The target is 8-oxo-dGTP diphosphatase from a Bacteroidales bacterium, a member of an enzyme family that breaks down oxidized nucleotides. The site is a largely helical surface near its C-terminus, and the binder is a helical minibinder of 83 residues. All structures and binding changes here are computed predictions, unconfirmed by measurement.

Target sequence: MSAILRVTCAVIYDQGRVFAARRGPSGQQALKWEFPGGKIEAGETEEECLHRELAEELQMKVHIIARLQSFVHDYPGFTIELLPFFCRLLKPGHLALEHTNTGWFTPVELMGLDWAEADVALMEYVVMGLL

Starting binder: MSDREKDEFIEKLLRALADPNGFEEALRLLRELREKGKLPDIFEEEFDRRFVAKIRRDYPHLLDPDSGFVGKMSRVIKRIRKE

In silico complex, binder last:
């Protein structure tokens, strides 16, 4: 039986663009693009986790508009369950504390990024919603 | 690309992407654009705007999640970037 990691993430929208962040140079899926977020800690709700991770990683505050459908991806030895939230940024700006790159991307740009494997299905879902 | 060139390319690309057997044609079109030094144009905001508008107007069936359109386009872009 594989371990299941429950990971929140933010789909942050602004004027036809969506925020994405590029992972650091070490570890599995190094230098791949992702929707920012992180693993739920004991005693946290999904929304508490999302806000904590965005503050820690990017110094972002968001308004959650909706919870999107979950996406499951199997890696060797473990499974990711992505728990995405559609959001808007409350104040412009951010500070990437853990990511090597960040950006705001149009649908065609999103399709061209080198996504982490667990994020591909969510990216496809998000792009479909922007079209 | 000029506006006319963008519209003509977008039509060809969407026709290929809408075809279940059109992956290699889509790739061929991007290769042609790269050979002209114009591949970066597909990432410009004006191209994206025209691309989306064309889908909504003439290829609305690609907006069906079961079409596989986004995945196919993503794979074509990844292939051309690795070449």
């Amino acid at each position: 039986m594989s371990a299941i990691l429950r990971v929140t993430c933010a789909v942050i929208y602004d004027q036809g663009r969506v925020f994405a962040a590029r992972r650091g140079p070490s570890g599995q899926q190094a230098l791949k693009w992702e929707f920012p977020g992180g693993k739920i800690e004991a005693g946290e709700t999904e929304e508490e986790c999302l806000h904590r991770e965005l503050a820690e990683e990017l110094q972002m505050k968001v308004h959650i508009i909706a919870r999107l459908q979950s996406f499951v991806h199997d890696y060797p030895g473990f499974t990711i369950e992505l728990l995405p939230f559609f959001c808007r940024l409350l104040k412009p700006g951010h500070l990437a504390l853990e990511h090597t790159n960040t950006g705001w991307f149009t649908p065609v740009e999103l399709m061209g990024l080198d996504w982490a494997e667990a994020d591909v299905a969510l990216m496809e879902y998000v792009v479909m919603g922007l079209l | 690309m000029s506006d006319r060139e963008k519209d003509e390319f977008i039509e060809k690309l969407l026709r290929a992407l809408a075809d279940p057997n059109g992956f290699e044609e889509a790739l061929r079109l991007l290769r042609e654009l790269r050979e002209k030094g114009k591949l970066p144009d597909i990432f410009e905001e004006e191209f994206d705007r025209r691309f989306v508008a064309k889908i909504r107007r003439d290829y609305p069936h690609l907006l069906d999640p079961d079409s596989g359109f986004v995945g196919k386009m993503s794979r074509v872009i990844k292939r051309i970037r690795k070449e």

At the outset, binder helices 3 and 4 meet target V108, helix 4 also reaches the target's terminal L131, and helix 5 lies against target M111. Each mutant is made from the incumbent, the best design so far, and compared with it.

## Mutant 1: E45M+F51M+R56E

In helix 4, E45 forms a salt bridge with target R17, F51 rests on target V108, and R56 hydrogen-bonds to the backbone of target L130 and L131. Per the model, these mutations probably lower affinity, and the starting design stays. No reliable pose emerges. Lost polar contacts may contribute, since methionine cannot form a salt bridge and glutamate cannot donate arginine's hydrogen bonds.

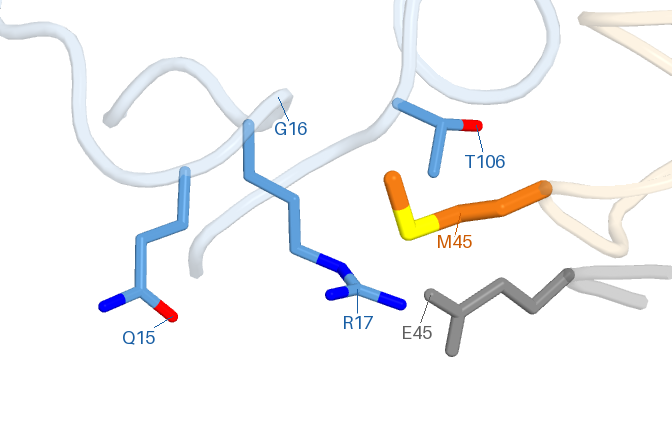
E45M beside target Q15, G16, R17 and T106, with the old side chain gray, the new one orange and target residues blue. Here and below, any dashes link polar atoms that lie close in one sampled model; only those that persist from model to model count as bonds in the text.

## Mutant 2: A26G+D48N+K78R

A26 in helix 2 has no lasting target contact, D48 in helix 4 hydrogen-bonds to target T106 and the V108 backbone, and K78 in helix 5 grazes target D114. After these mutations, the binder is predicted to hold on more tightly, and it becomes the incumbent.

N48 rests against target T106, without the hydrogen bonds in this structure, and R78 lies on target G112 and L113. Binder I55 replaces F69 against target L131, while I77 leaves target M111. Arginine's flat guanidinium may suit the shallow surface at a glycine, though no mutation can be credited alone.

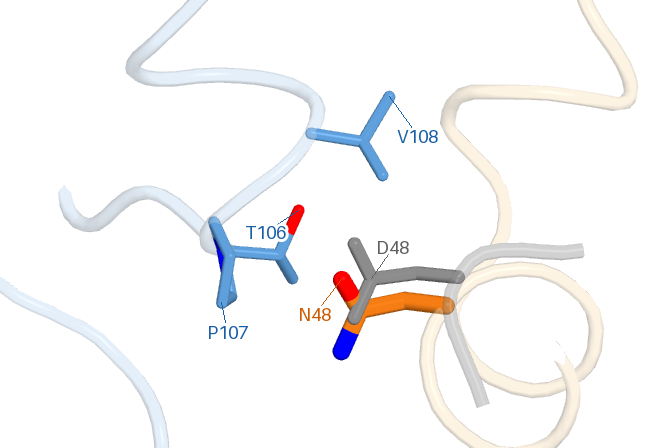
D48N with target T106, P107 and V108.

## Mutant 3: D3E+N48F+V70T

D3 in helix 1 is off the interface, N48 touches target T106, and V70 in helix 5 nestles among target M111, E124, V127 and M128. This mutant's predicted affinity is far lower than the incumbent's, and it is dropped. Its placement is uncertain. Plausibly, threonine brings a hydroxyl into a mostly nonpolar patch, while phenylalanine is too bulky beside target T106.

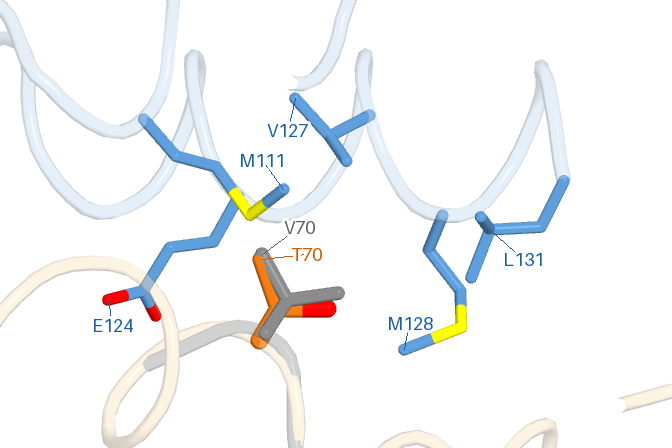
V70T with target M111, E124, V127, M128 and L131.

## Mutant 4: R56H

Binder R56 lies against target L131 and hydrogen-bonds to the backbone there and at L130. According to the prediction, R56H makes the binder better at holding the target, and it is carried forward. Histidine keeps both interactions with target L131, but the bond to L130 goes, as does binder I55's packing. A shorter side chain may cost less to immobilize; the contacts alone do not explain the gain.

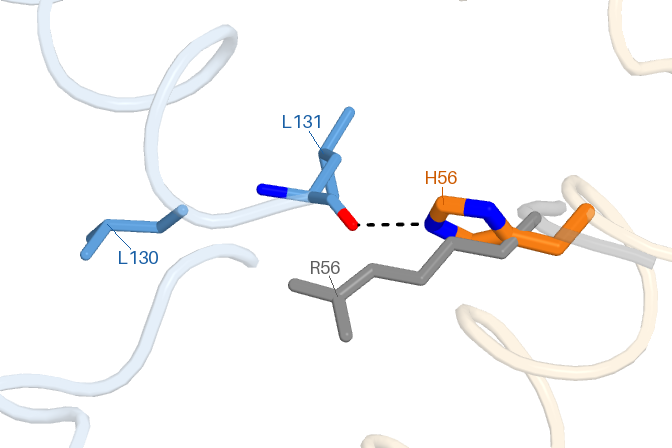
R56H with target L130 and L131.

## Mutant 5: E44Y

E44, in the loop between binder helices 3 and 4, has no persistent target contact. Following E44Y, the modelled complex shows greatly impaired binding, so the incumbent stands. The tyrosine also stays clear of the target, and binder F69 regains target L131. Neither observation accounts for the loss.

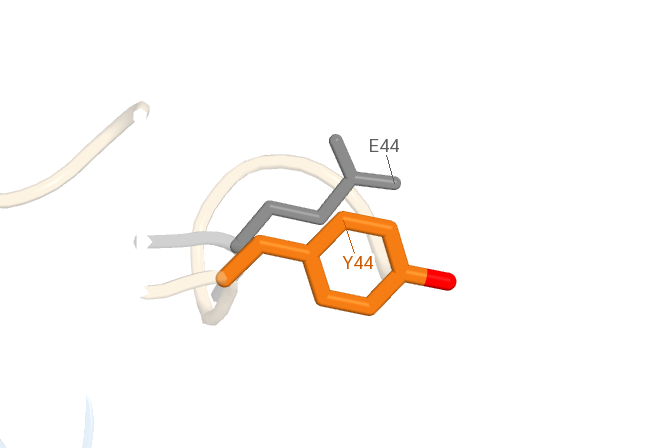
E44Y, with no target residue near enough to draw.

## Mutant 6: R50S+V52K

In helix 4, R50 does not engage the target, while V52 touches target L131. Per the model, R50S+V52K probably boosts affinity, and both mutations are kept. K52 retains that contact and adds a hydrogen bond to the backbone of target L130. Binder I42 and R81 also settle against target V108 and G112, respectively. Lysine plausibly suits this spot by combining a nonpolar stem with a donor tip, although R50S may contribute.

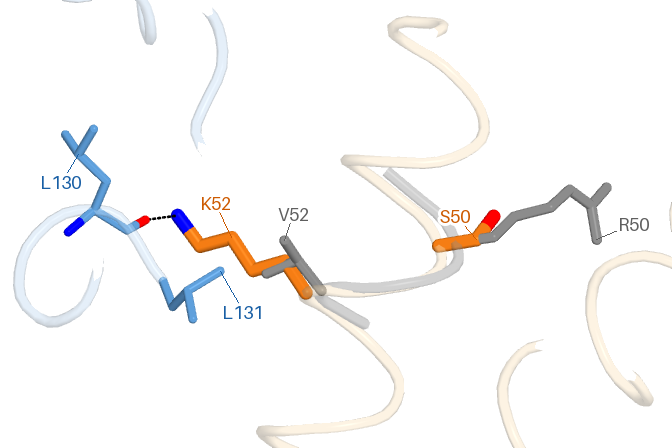
V52K and R50S with target L130 and L131.

## Mutant 7: E44Y+V70I

Binder E44 is off the interface, whereas V70 contacts target M111, E124, V127 and M128. After E44Y+V70I, the binder is expected to hold on more loosely, and the pair is set aside. Y44 finds no partner, and I70 loses target M128. Isoleucine may fit less neatly, but E44Y could equally be responsible.

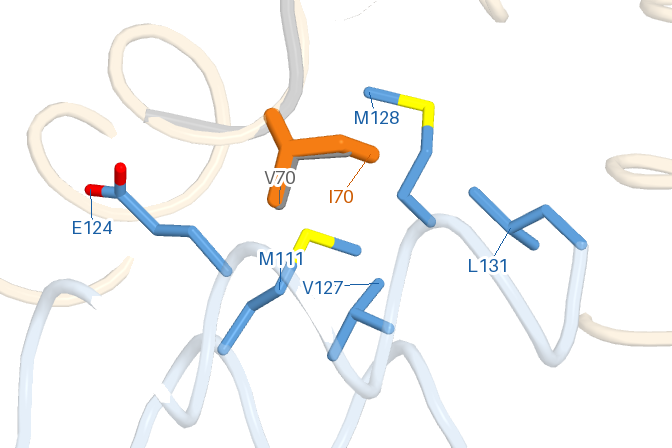
V70I with target M111, E124, V127, M128 and L131.

## Mutant 8: L14I

L14 belongs to binder helix 1 and has no regular contact with the target. The mutant's computed affinity is far lower, and leucine stays. Binder N48 loses target T106 and F51 loses target V108, while binder P65 and M73 gain target M128 and V108, respectively. A β-branched residue may disturb the binder's own packing and so shift the interface indirectly.

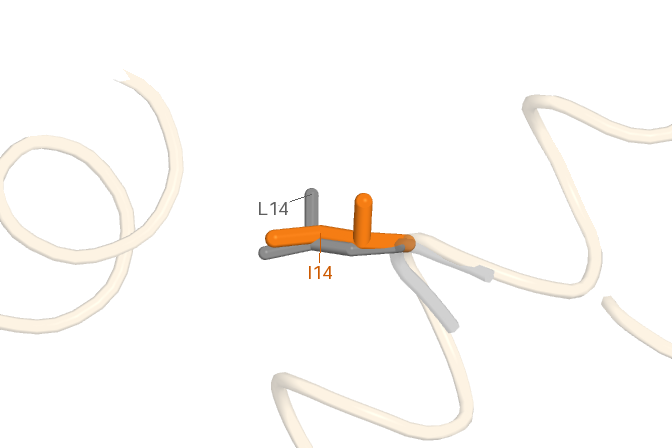
L14I, with no target residue within drawing range.

## Mutant 9: F43L+F69P+I77E

F43 in helix 3 covers target V108 and E109; in helix 5, F69 brushes target L131 and I77 rests on target G112. According to the prediction, these mutations make the binder much worse at holding the target, and none is kept. No dependable pose results. Proline may disrupt helix 5, while the other changes remove an aromatic face and put charge at a nonpolar contact.

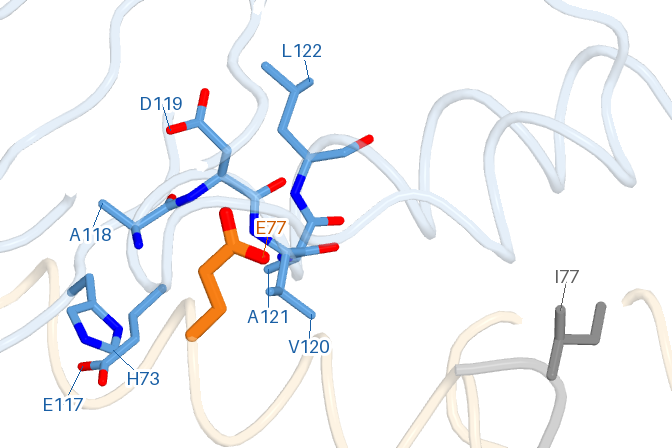
I77E, laid onto the incumbent's pose, with target H73 and E117 through L122.

## Mutant 10: K6M+E44Y+V70I

K6 in helix 1 and E44 lie outside the interface, while V70 occupies the patch around target M111 and V127. Following these mutations, the complex shows impaired predicted binding, and the incumbent remains. This time I70 keeps all of valine's partners. Binder L63 gains target M128, and R81 loses its packing against target G112. These shifts single out no cause.

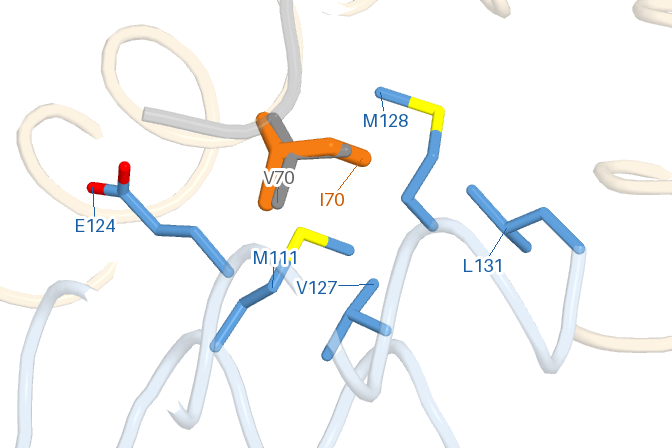
V70I among target M111, E124, V127, M128 and L131.

## Mutant 11: N48Y+R78S+I80F

In the incumbent, N48 hydrogen-bonds to target T106 and the V108 backbone, R78 touches target G112, and I80 in helix 5 has no target partner. Per the model, this set probably lowers affinity sharply, and it is discarded.

Y48 lies on target P107 and V108 and bonds to the L130 backbone instead. Neither S78 nor F80 engages the target, and binder I42 leaves target V108. The ring's new contacts apparently fail to repay what is lost.

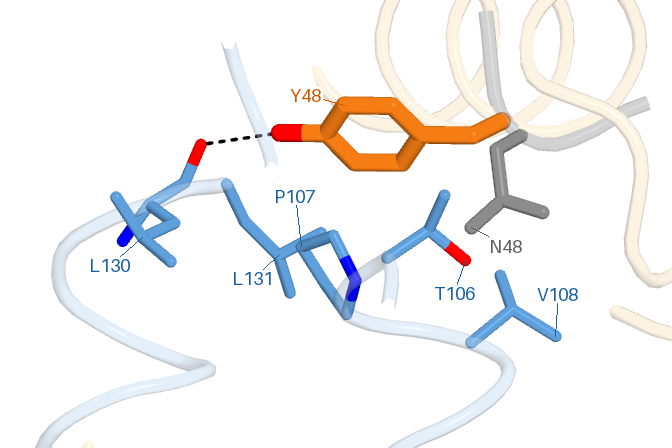
N48Y with target T106, P107, V108, L130 and L131.

## Mutant 12: K82N

K82, near the end of binder helix 5, makes no sustained target contact. After K82N, the binder is predicted to hold on far more loosely, so the mutation is rejected. N82 has no target partner either, yet the binder adopts a different pose. Asparagine's weaker helix preference might matter, but local contacts offer no explanation.

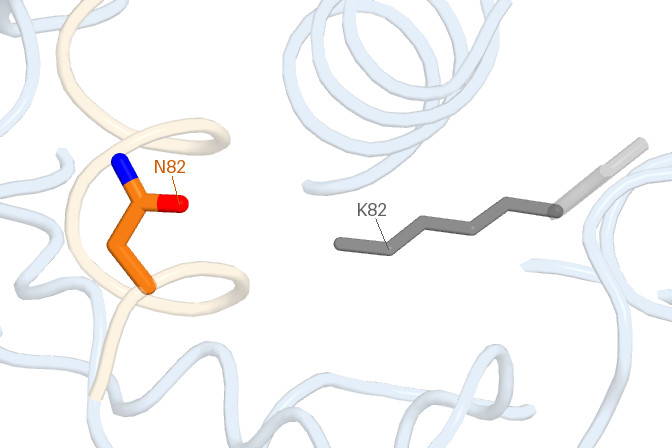
K82N, with the incumbent laid onto the new pose and no target residue near enough to draw.

## Mutant 13: R4E+F23Y

R4 in helix 1 and F23 in helix 2 are both off the interface. The mutant's predicted affinity is about the same as the incumbent's, and it is not adopted. Neither new residue engages the target, which may explain the tolerance, although binder N48 loses its packing against target T106.

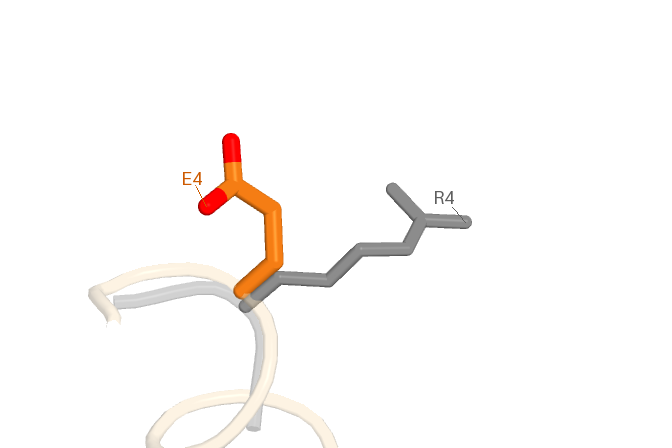
R4E, with no target residue close enough to show.

## Mutant 14: F43K+K52W

Binder F43 covers target V108 and E109, while K52 touches target L131 and bonds to the L130 backbone. According to the prediction, this pair makes the binder far worse at holding the target, and it is dropped. The pose is unresolved. Lysine may replace the aromatic face poorly, and tryptophan may crowd the target's C-terminus.

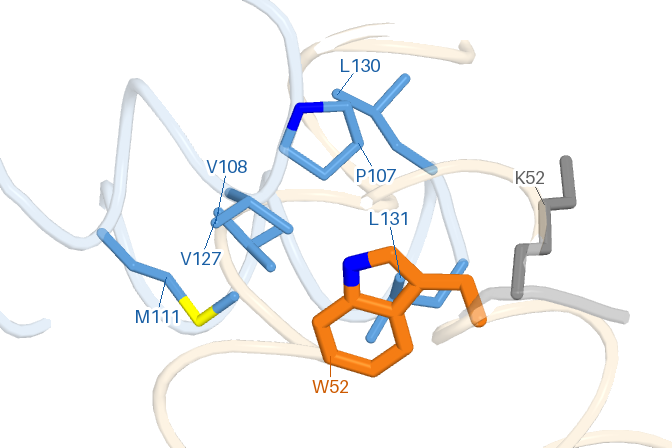
K52W, laid onto the incumbent's pose, with target P107, V108, M111, V127, L130 and L131.

## Mutant 15: E45L+K52M+I55M

In helix 4, E45 pairs with target R17, K52 bonds to target L130, and I55 skims target L131. Following these mutations, modelled binding is essentially unchanged, and the incumbent stays.

L45 lies against target G16, R17 and T106, and M52 against target P107 and V127. Other gains include a backbone hydrogen bond from binder F43 to target T106, but some packing at target V108 and L131 disappears. The new contacts seem to offset those surrendered.

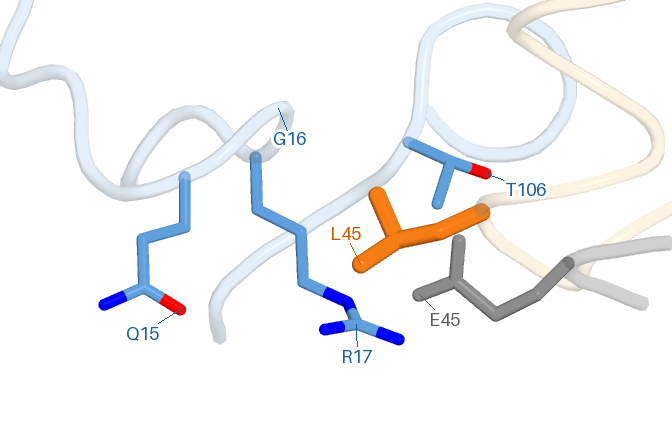
E45L with target Q15, G16, R17 and T106.

## Mutant 16: N48Y+K52W+R78Y

Binder N48 bonds to target T106 and V108, K52 bonds to target L130, and R78 rests on target G112. Per the model, these mutations probably reduce affinity greatly, and none is retained. No trustworthy pose is found. Three large rings may be hard to accommodate where slimmer polar side chains fit.

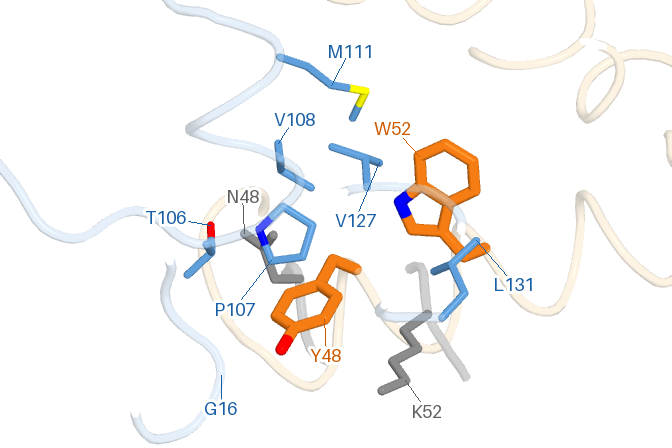
N48Y and K52W with target G16, T106, P107, V108, M111, V127 and L131.

## Mutant 17: E44Y+F51L+K82R

F51 in helix 4 contacts target V108 and L131, while binder E44 and K82 have no target partners. After these mutations, the binder is predicted to hold on more tightly, and all three are carried forward.

L51 only grazes those residues, Y44 and R82 remain off the interface, and binder P65 gains target M128. The smaller leucine may let the binder settle differently, but the contacts do not establish a cause. E44Y, unfavorable alone in an earlier design, appears to depend on its context.

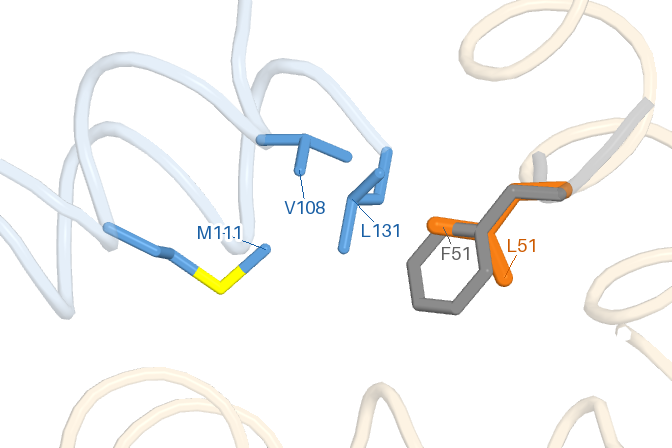
F51L with target V108, M111 and L131.

## What the target asks of a binder

The best design overall is mutant 17, which carries A26G+E44Y+D48N+R50S+F51L+V52K+R56H+K78R+K82R. Its interface is confidently modelled, and its predicted binding is far better than the starting design's.

Final binder: MSDREKDEFIEKLLRALADPNGFEEGLRLLRELREKGKLPDIFYEEFNRSLKAKIHRDYPHLLDPDSGFVGKMSRVIRRIRRE

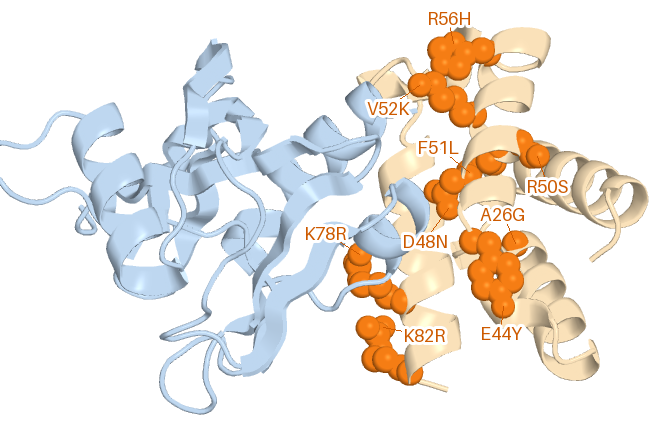
The final complex, with the target pale blue, the binder pale orange and side chains that differ from the start as orange spheres.

The predictions favor a nonpolar center. Binder I42 and F43 cover target V108, V70 fills the patch formed by target M111, E124, V127 and M128, and M73 adds to the cover of target M111. Binder loop residues L63 and P65 meet target L131 and M128.

Around this center, they favor hydrogen-bond donors that reach the target's backbone: compact N48 at target T106 and V108, K52 and H56 at target L130 and L131, S74 at target M111, and R81 at target G112, where binder I77 and R78 also rest. Binder E45 pairs with target R17, though leucine is tolerated there alongside other changes.

The predictions disfavor aromatic residues at binder positions 48 and 52, replacement of F43, V70 or R78, glutamate at 56 or 77, and proline at 69, although all of these are seen only in combinations. L14I and K82N are each strongly disfavored alone, so positions that never touch the target also call for care.